Editing a nanobody against a putative quinol monooxygenase from Aeromonas

The target is a putative quinol monooxygenase from Aeromonas: MTDYERAIQMKIYCVAQYLPKKGCEERLFNALKSLEEGSCQEPGCIQYVTTKRVASPFAEGGGLPIVMNEIWASIDDFEYHCQTKPIKAFFENECLSQNGSVESWDVSIFEGE

The starting nanobody, numbered sequentially along its chain, is: QVQLQESGGGLVQAGGSLRLSCAASGRTFSIYIMGWFRQAPGKEREFVAAVRWRVGITYNADSVKGRFTISRDNAKNTVSLQMNSLKPEDTAVYYCAAIVRSSGSYDLDYYWGQGTQVTVSS

Folding the sequences together gives this model.
């Protein structure tokens, strides 16, 4: 890839936010954490980091308490990731299942350099 | 506001097939996910299958993978569940569900149909 081709490539920054069910905060964090190694091995994965929201007088916005911070080399890499078995299984078992740890979720993506 | 109408339930012998259908009306443009849940007597309602409305990616509970297929028809605002190789343990009331994202918030709203009975005899 030339320096010019690299300079015009748009990355995808994904903010995947999760509201855990009451008492499920650690379970959800660990379930998301368990996805990091496999996701980081995918072609085009630049970042895949599980985080918790922290308080600050400079952090005035609303948001959900657990966030997967992802960076993908392209929209195609992000969309491939969403369709992999581990990610579909996470959604099935934690978001859609009545016995899952997730109350609500919000996935947003942004393009940048 | 989304309204859901199920059809296709009934009585079938083990090993048989049924096809459930669900039609959505109202503010259908805000539907994020449509799917099926079921509730057997004395048990909690459980997830069966779902489809992301815009992109068509599907999800299935482990207990039905390989046997049930969810599909959508966006033009008719319908979702269908093809149920093959039915077992007595599939006996339940099946509920169509629509998951709708609330405007300006992270909340998800669930809308439910009235349910349709599926009975699988030995």

Every structure and every effect on binding described here is computed, and none has been tested by experiment.

What does I33->V do to the starting design, our first template? It is predicted to impair binding severely. The binder's I33, in CDR1, rests against the target's F91, and with valine there the model finds no convincing way to seat the nanobody. Valine is just one carbon smaller, which suggests that in this setting the side chain needs its full reach toward the aromatic ring.

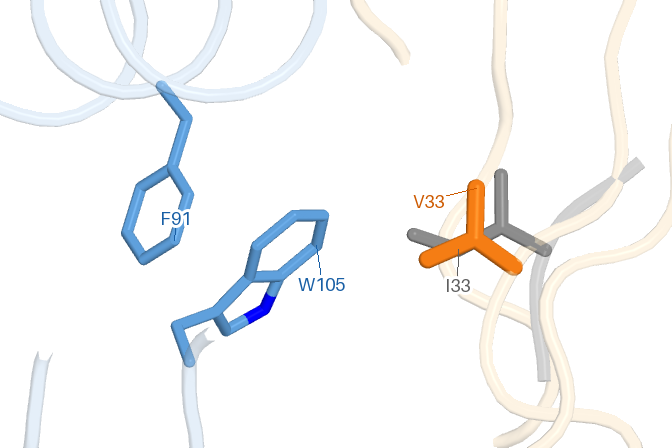
I33->V near target F91 and W105, with the old side chain in gray, the new one in orange and target residues in blue. Each close-up shows one of several predicted models, with close polar atoms joined by dashes; the discussion ignores those that don't recur across predictions.

How does the template respond to Y59->S + R101->I + Y106->F? Predicted affinity falls sharply, and no reliable complex emerges. In the template, Y59 of CDR2 lies across the target's helical residues K88, F91, E92 and L96. In CDR3, R101 forms a salt bridge with target D106 and a hydrogen bond to the backbone of target W105, while Y106 nestles against target Q17, G63, L64 and D106. This step removes a ring, a positive charge and a hydroxyl together, so their effects cannot be separated.

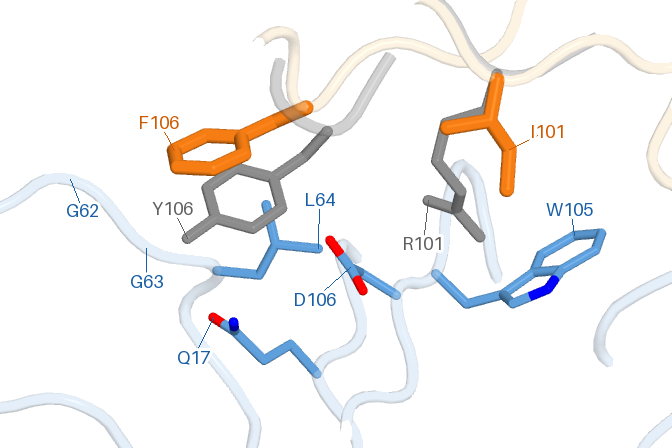
Y106->F and R101->I overlaid on the template's pose, with target Q17, G63, L64, W105 and D106.

What about Y59->I alone? By the model, the nanobody becomes far less likely to bind, and its placement is uncertain. Isoleucine is hydrophobic, but it is shorter than tyrosine and has no flat face. A broad ring is probably better at spanning target F91, L96 and the carbon stems of K88 and E92.

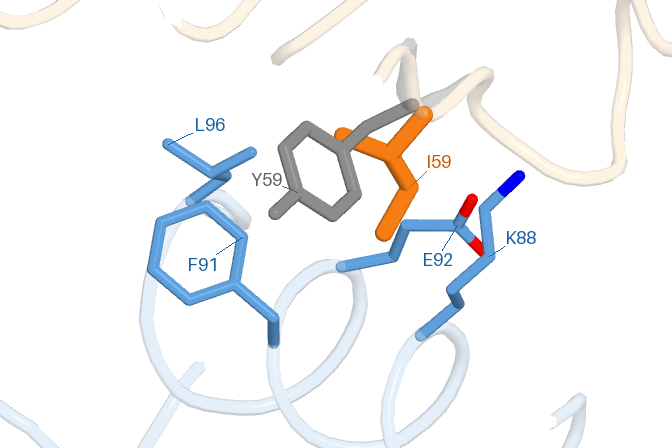
Y59->I overlaid on the template's pose, with target K88, F91, E92 and L96.

Where does I33->M + R101->D + L108->M lead? The modelled interface deteriorates badly, leaving no dependable arrangement. Flexible methionines replace the branched side chains that touch target F91 (binder I33) and target W105 (binder L108, in CDR3). Aspartate puts a negative charge where R101 paired with the target's negative D106. Repulsion is a plausible contributor, though either methionine could also matter.

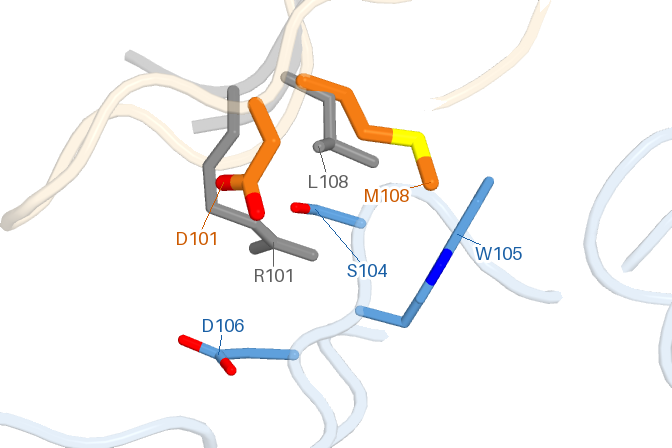
L108->M and R101->D overlaid on the template's pose, with target S104, W105 and D106.

What comes of R52->T + T58->N + Y106->H? Predicted affinity falls, and the nanobody shifts on the target. In CDR2, R52 only grazed target F91, whereas T52 hydrogen bonds to target D76. T58 had a backbone hydrogen bond to target K88, but N58 has no lasting partner. H106 leaves the tyrosine's site for target I46. The move also costs binder I57 its contact with target Q83 and binder R101 its salt bridge, and the new contacts apparently do not make up for the old ones.

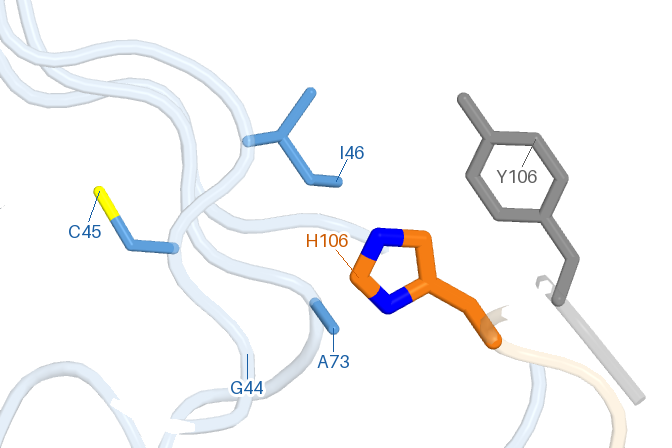
Y106->H with the template overlaid on the variant's pose, beside target G44, C45, I46 and A73.

How does I57->S + R101->S + L108->N fare? This step is predicted to impair binding greatly, and the model cannot place the variant with confidence. Polar side chains replace the hydrophobic ones lying against target Q83 and W105, and serine cannot reproduce the arginine's charge pairing with target D106. Any of these edits, or their combination, could be responsible.

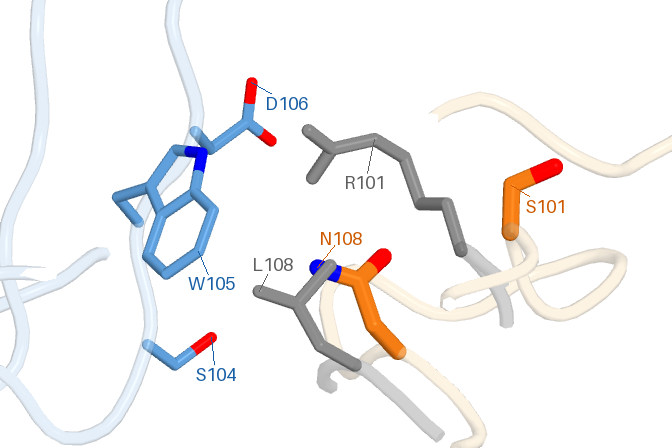
L108->N and R101->S overlaid on the template's pose, with target S104, W105 and D106.

What happens when R101->Y is the only edit? Predicted affinity drops steeply, with no credible complex remaining. Tyrosine is large and can donate a hydrogen bond, but it offers no positive charge to target D106. Since the edit stands alone, it shows that the model depends on this arginine, most likely for its salt bridge.

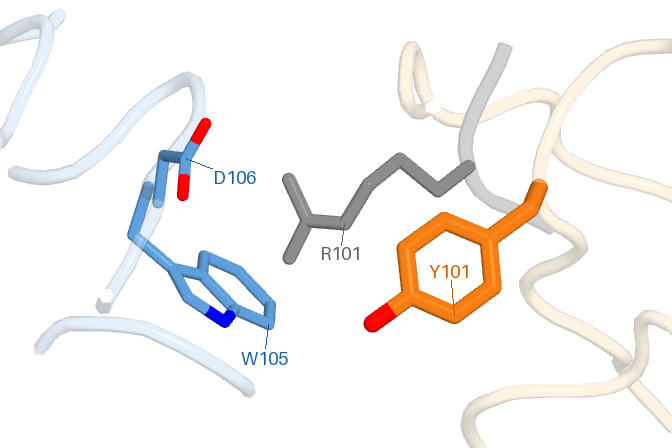
R101->Y overlaid on the template's pose, with target W105 and D106.

How does the model judge Y59->M? It finds the nanobody much less likely to bind and gives it no settled position. Methionine is longer and more pliable than isoleucine, yet it too fails to stand in for tyrosine against target K88, F91, E92 and L96. Hydrophobicity alone seems insufficient, so the ring, its hydroxyl or both probably matter.

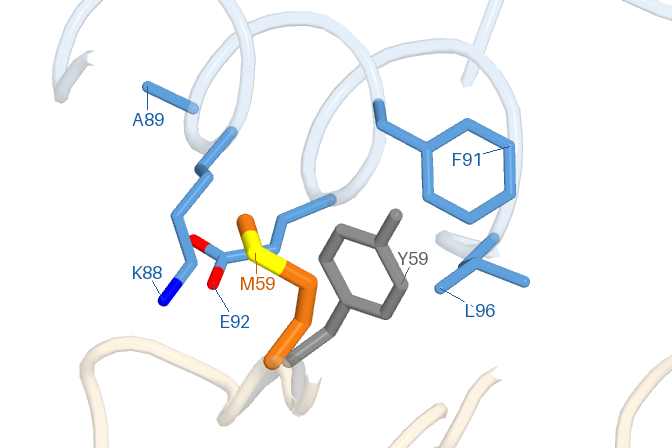
Y59->M overlaid on the template's pose, with target K88, A89, F91, E92 and L96.

What is the effect of I33->T? The modelled interface deteriorates so far that no trustworthy pose is left. Threonine has roughly the shape of valine, with a hydroxyl in place of one methyl group. Being both shorter and more polar than isoleucine, it is presumably a poorer neighbor for target F91.

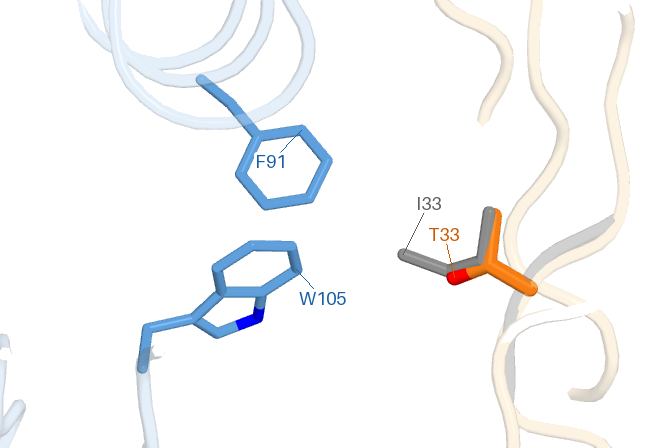
I33->T overlaid on the template's pose, with target F91 and W105.

And I33->V + I99->H + D107->Y? Predicted affinity falls a long way, again without a well-defined complex. In the template, the CDR3 residues I99 and D107 only brush target L96 and S104, respectively. The valine edit was enough for a large predicted loss by itself, so we learn only that adding these two rings does not rescue it. The starting design is still the template.

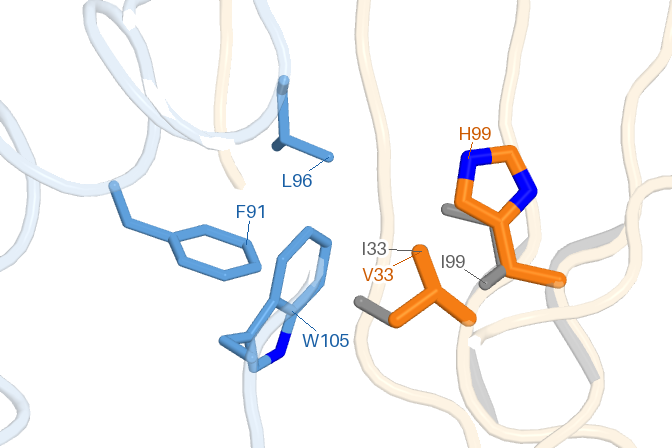
I99->H and I33->V overlaid on the template's pose, with target F91, L96 and W105.

What does D109->L bring? It is predicted to improve binding, and the variant becomes the template. Neither aspartate nor leucine at this CDR3 position keeps any contact with the target, so the contacts do not explain the gain. An indirect effect on the loop's shape or charge is possible.

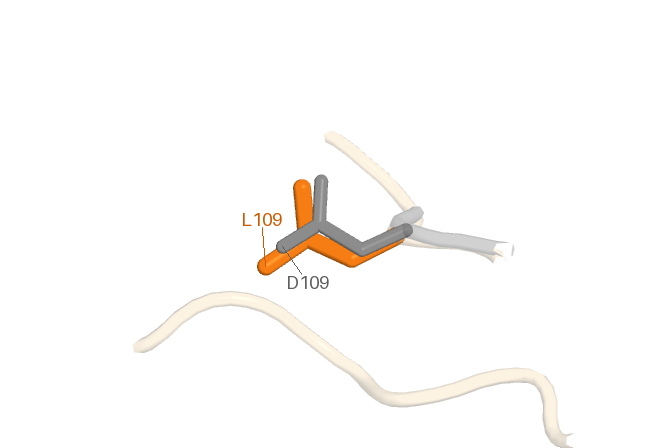
D109->L, with no target residue near enough to be drawn.

With L109 in place, how does Y32->H + I57->E + R101->Q turn out? The nanobody is far less likely to bind, by the model, which can no longer position it reliably. In this template, Y32 of CDR1 leans on target W105, I57 lies against target Q83, and R101 pairs with target D106. The edits shrink the ring, put a charge at a hydrophobic position and neutralize the arginine. The outcome fits a need for the salt bridge, without singling it out.

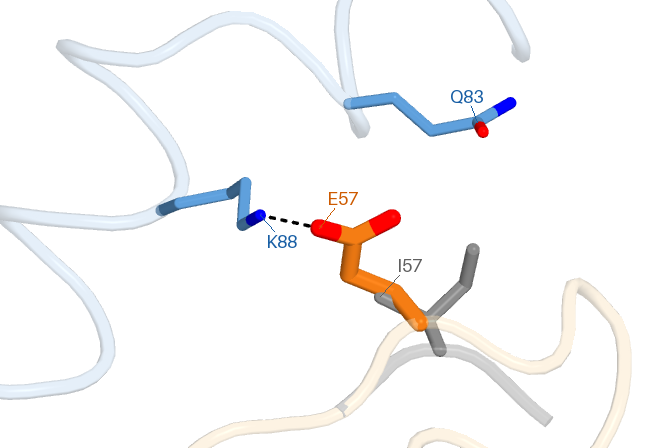
I57->E beside target Q83 and K88.

What follows from I33->V + R52->A + Y106->F? Predicted affinity is essentially unchanged, so the template stays. V33 only skims target F91, and A52 gives up the arginine's slight touch on the same residue. F106 loses the tyrosine's hydrogen bond to target Q17, but still sits against target Q17, G63, L64 and D106 and keeps the backbone hydrogen bond to target S104. Elsewhere, binder Y32 gains a hydrogen bond to target W105. The ring at binder position 106 appears to matter more than its hydroxyl.

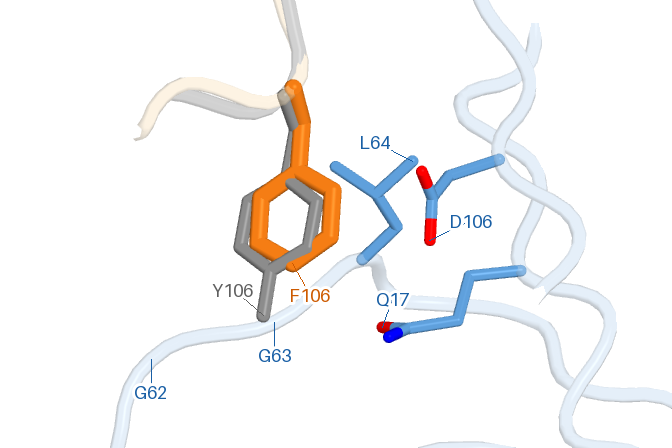
Y106->F among target Q17, G62, G63, L64 and D106.

What does I33->V do by itself on the template carrying L109? It is predicted to impair binding heavily, and the pose in which I33 meets target F91 gives way to an uncertain one. L109 therefore does not make valine acceptable. In the previous step, R52->A, Y106->F or both seem to have offset its cost, a reminder that a neutral combination can hide opposing effects.

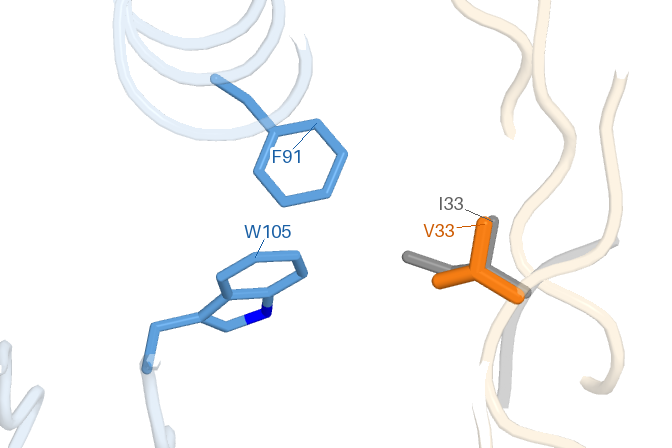
I33->V beside target F91 and W105.

How does F29->S + Y106->F + L108->N compare with the template? Predicted affinity rises, and all three edits are carried forward. Where L108 simply lay against target W105, N108 touches both S104 and W105 of the target, with hydrogen bonds to S104 and to the backbone of W105. An amide may suit this strand because it can pair with exposed polar groups. F106 again keeps the ring's contacts without the bond to target Q17, and binder Y32 again gains its hydrogen bond to target W105. Position 29, in CDR1, has no stable target contact before or after. Asparagine is an appealing explanation, but this step does not isolate it.

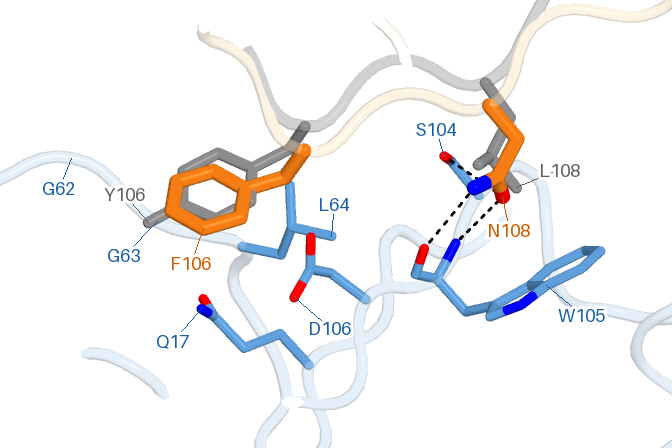
Y106->F and L108->N with target Q17, G63, L64, S104, W105 and D106.

What does the template make of R52->A + V55->S + S103->E? The modelled interface improves, and these edits are kept too. A52 loses the arginine's glancing contact with target F91, while positions 55 in CDR2 and 103 in CDR3 have no persistent partner in either form. The other differences appear elsewhere. Binder I33 moves from target F91 to W105, framework residue F47 gains a backbone hydrogen bond to target Q98, and I57 reaches target C82, while N108 loses its hydrogen bonds to target S104. The edits may let the nanobody settle a little differently, though their own contacts do not explain the gain.

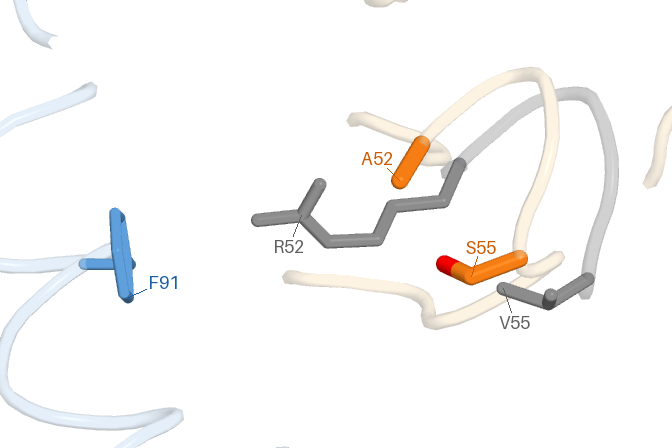
R52->A and V55->S with target F91.

The best design overall carries F29->S + R52->A + V55->S + S103->E + Y106->F + L108->N + D109->L. It is predicted to bind far better than the starting nanobody, and the model is confident of its interface.

Its sequence is: QVQLQESGGGLVQAGGSLRLSCAASGRTSSIYIMGWFRQAPGKEREFVAAVAWRSGITYNADSVKGRFTISRDNAKNTVSLQMNSLKPEDTAVYYCAAIVRSEGSFDNLYYWGQGTQVTVSS

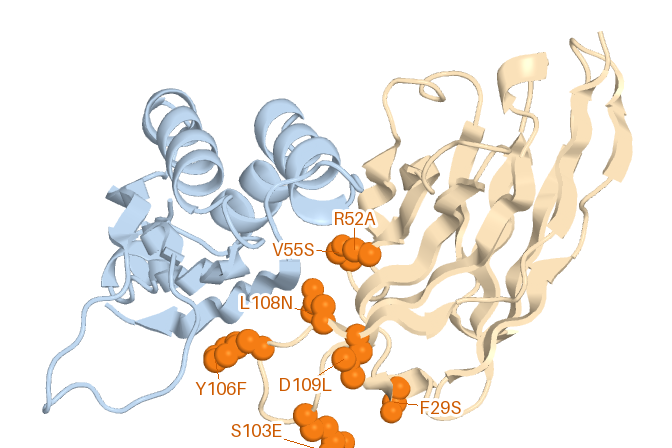
The whole final complex, with the target in pale blue, the binder in pale orange and side chains that differ from the start as orange spheres.

On the target's helical patch, the predictions favor broad aromatic and hydrophobic side chains. Binder Y59 covers target K88, F91, E92 and L96, binder I57 lies against target C82, Q83 and K88, and binder F47 meets target L96. Around them, the binder's T58 and N60 make backbone hydrogen bonds to target K88 and E92, and its K65 forms a salt bridge with E92, despite the like charge of binder D62 nearby.

Along the target's strands, they favor arginine at binder position 101 to pair with target D106, tyrosine at 32 and isoleucine at 33 beside target W105, and a phenylalanine or tyrosine ring at 106 against target Q17, G63 and L64. The best design also has asparagine at 108, resting on target S104, and leucine at 109, which is predicted to help without a direct contact.

The predictions argue against trading binder Y59 for a nonaromatic side chain, removing the positive charge at 101, or shortening I33, which is tolerated only alongside R52->A + Y106->F. Every predicted gain leaves those three residues intact and includes an edit at a position with little or no contact with the target.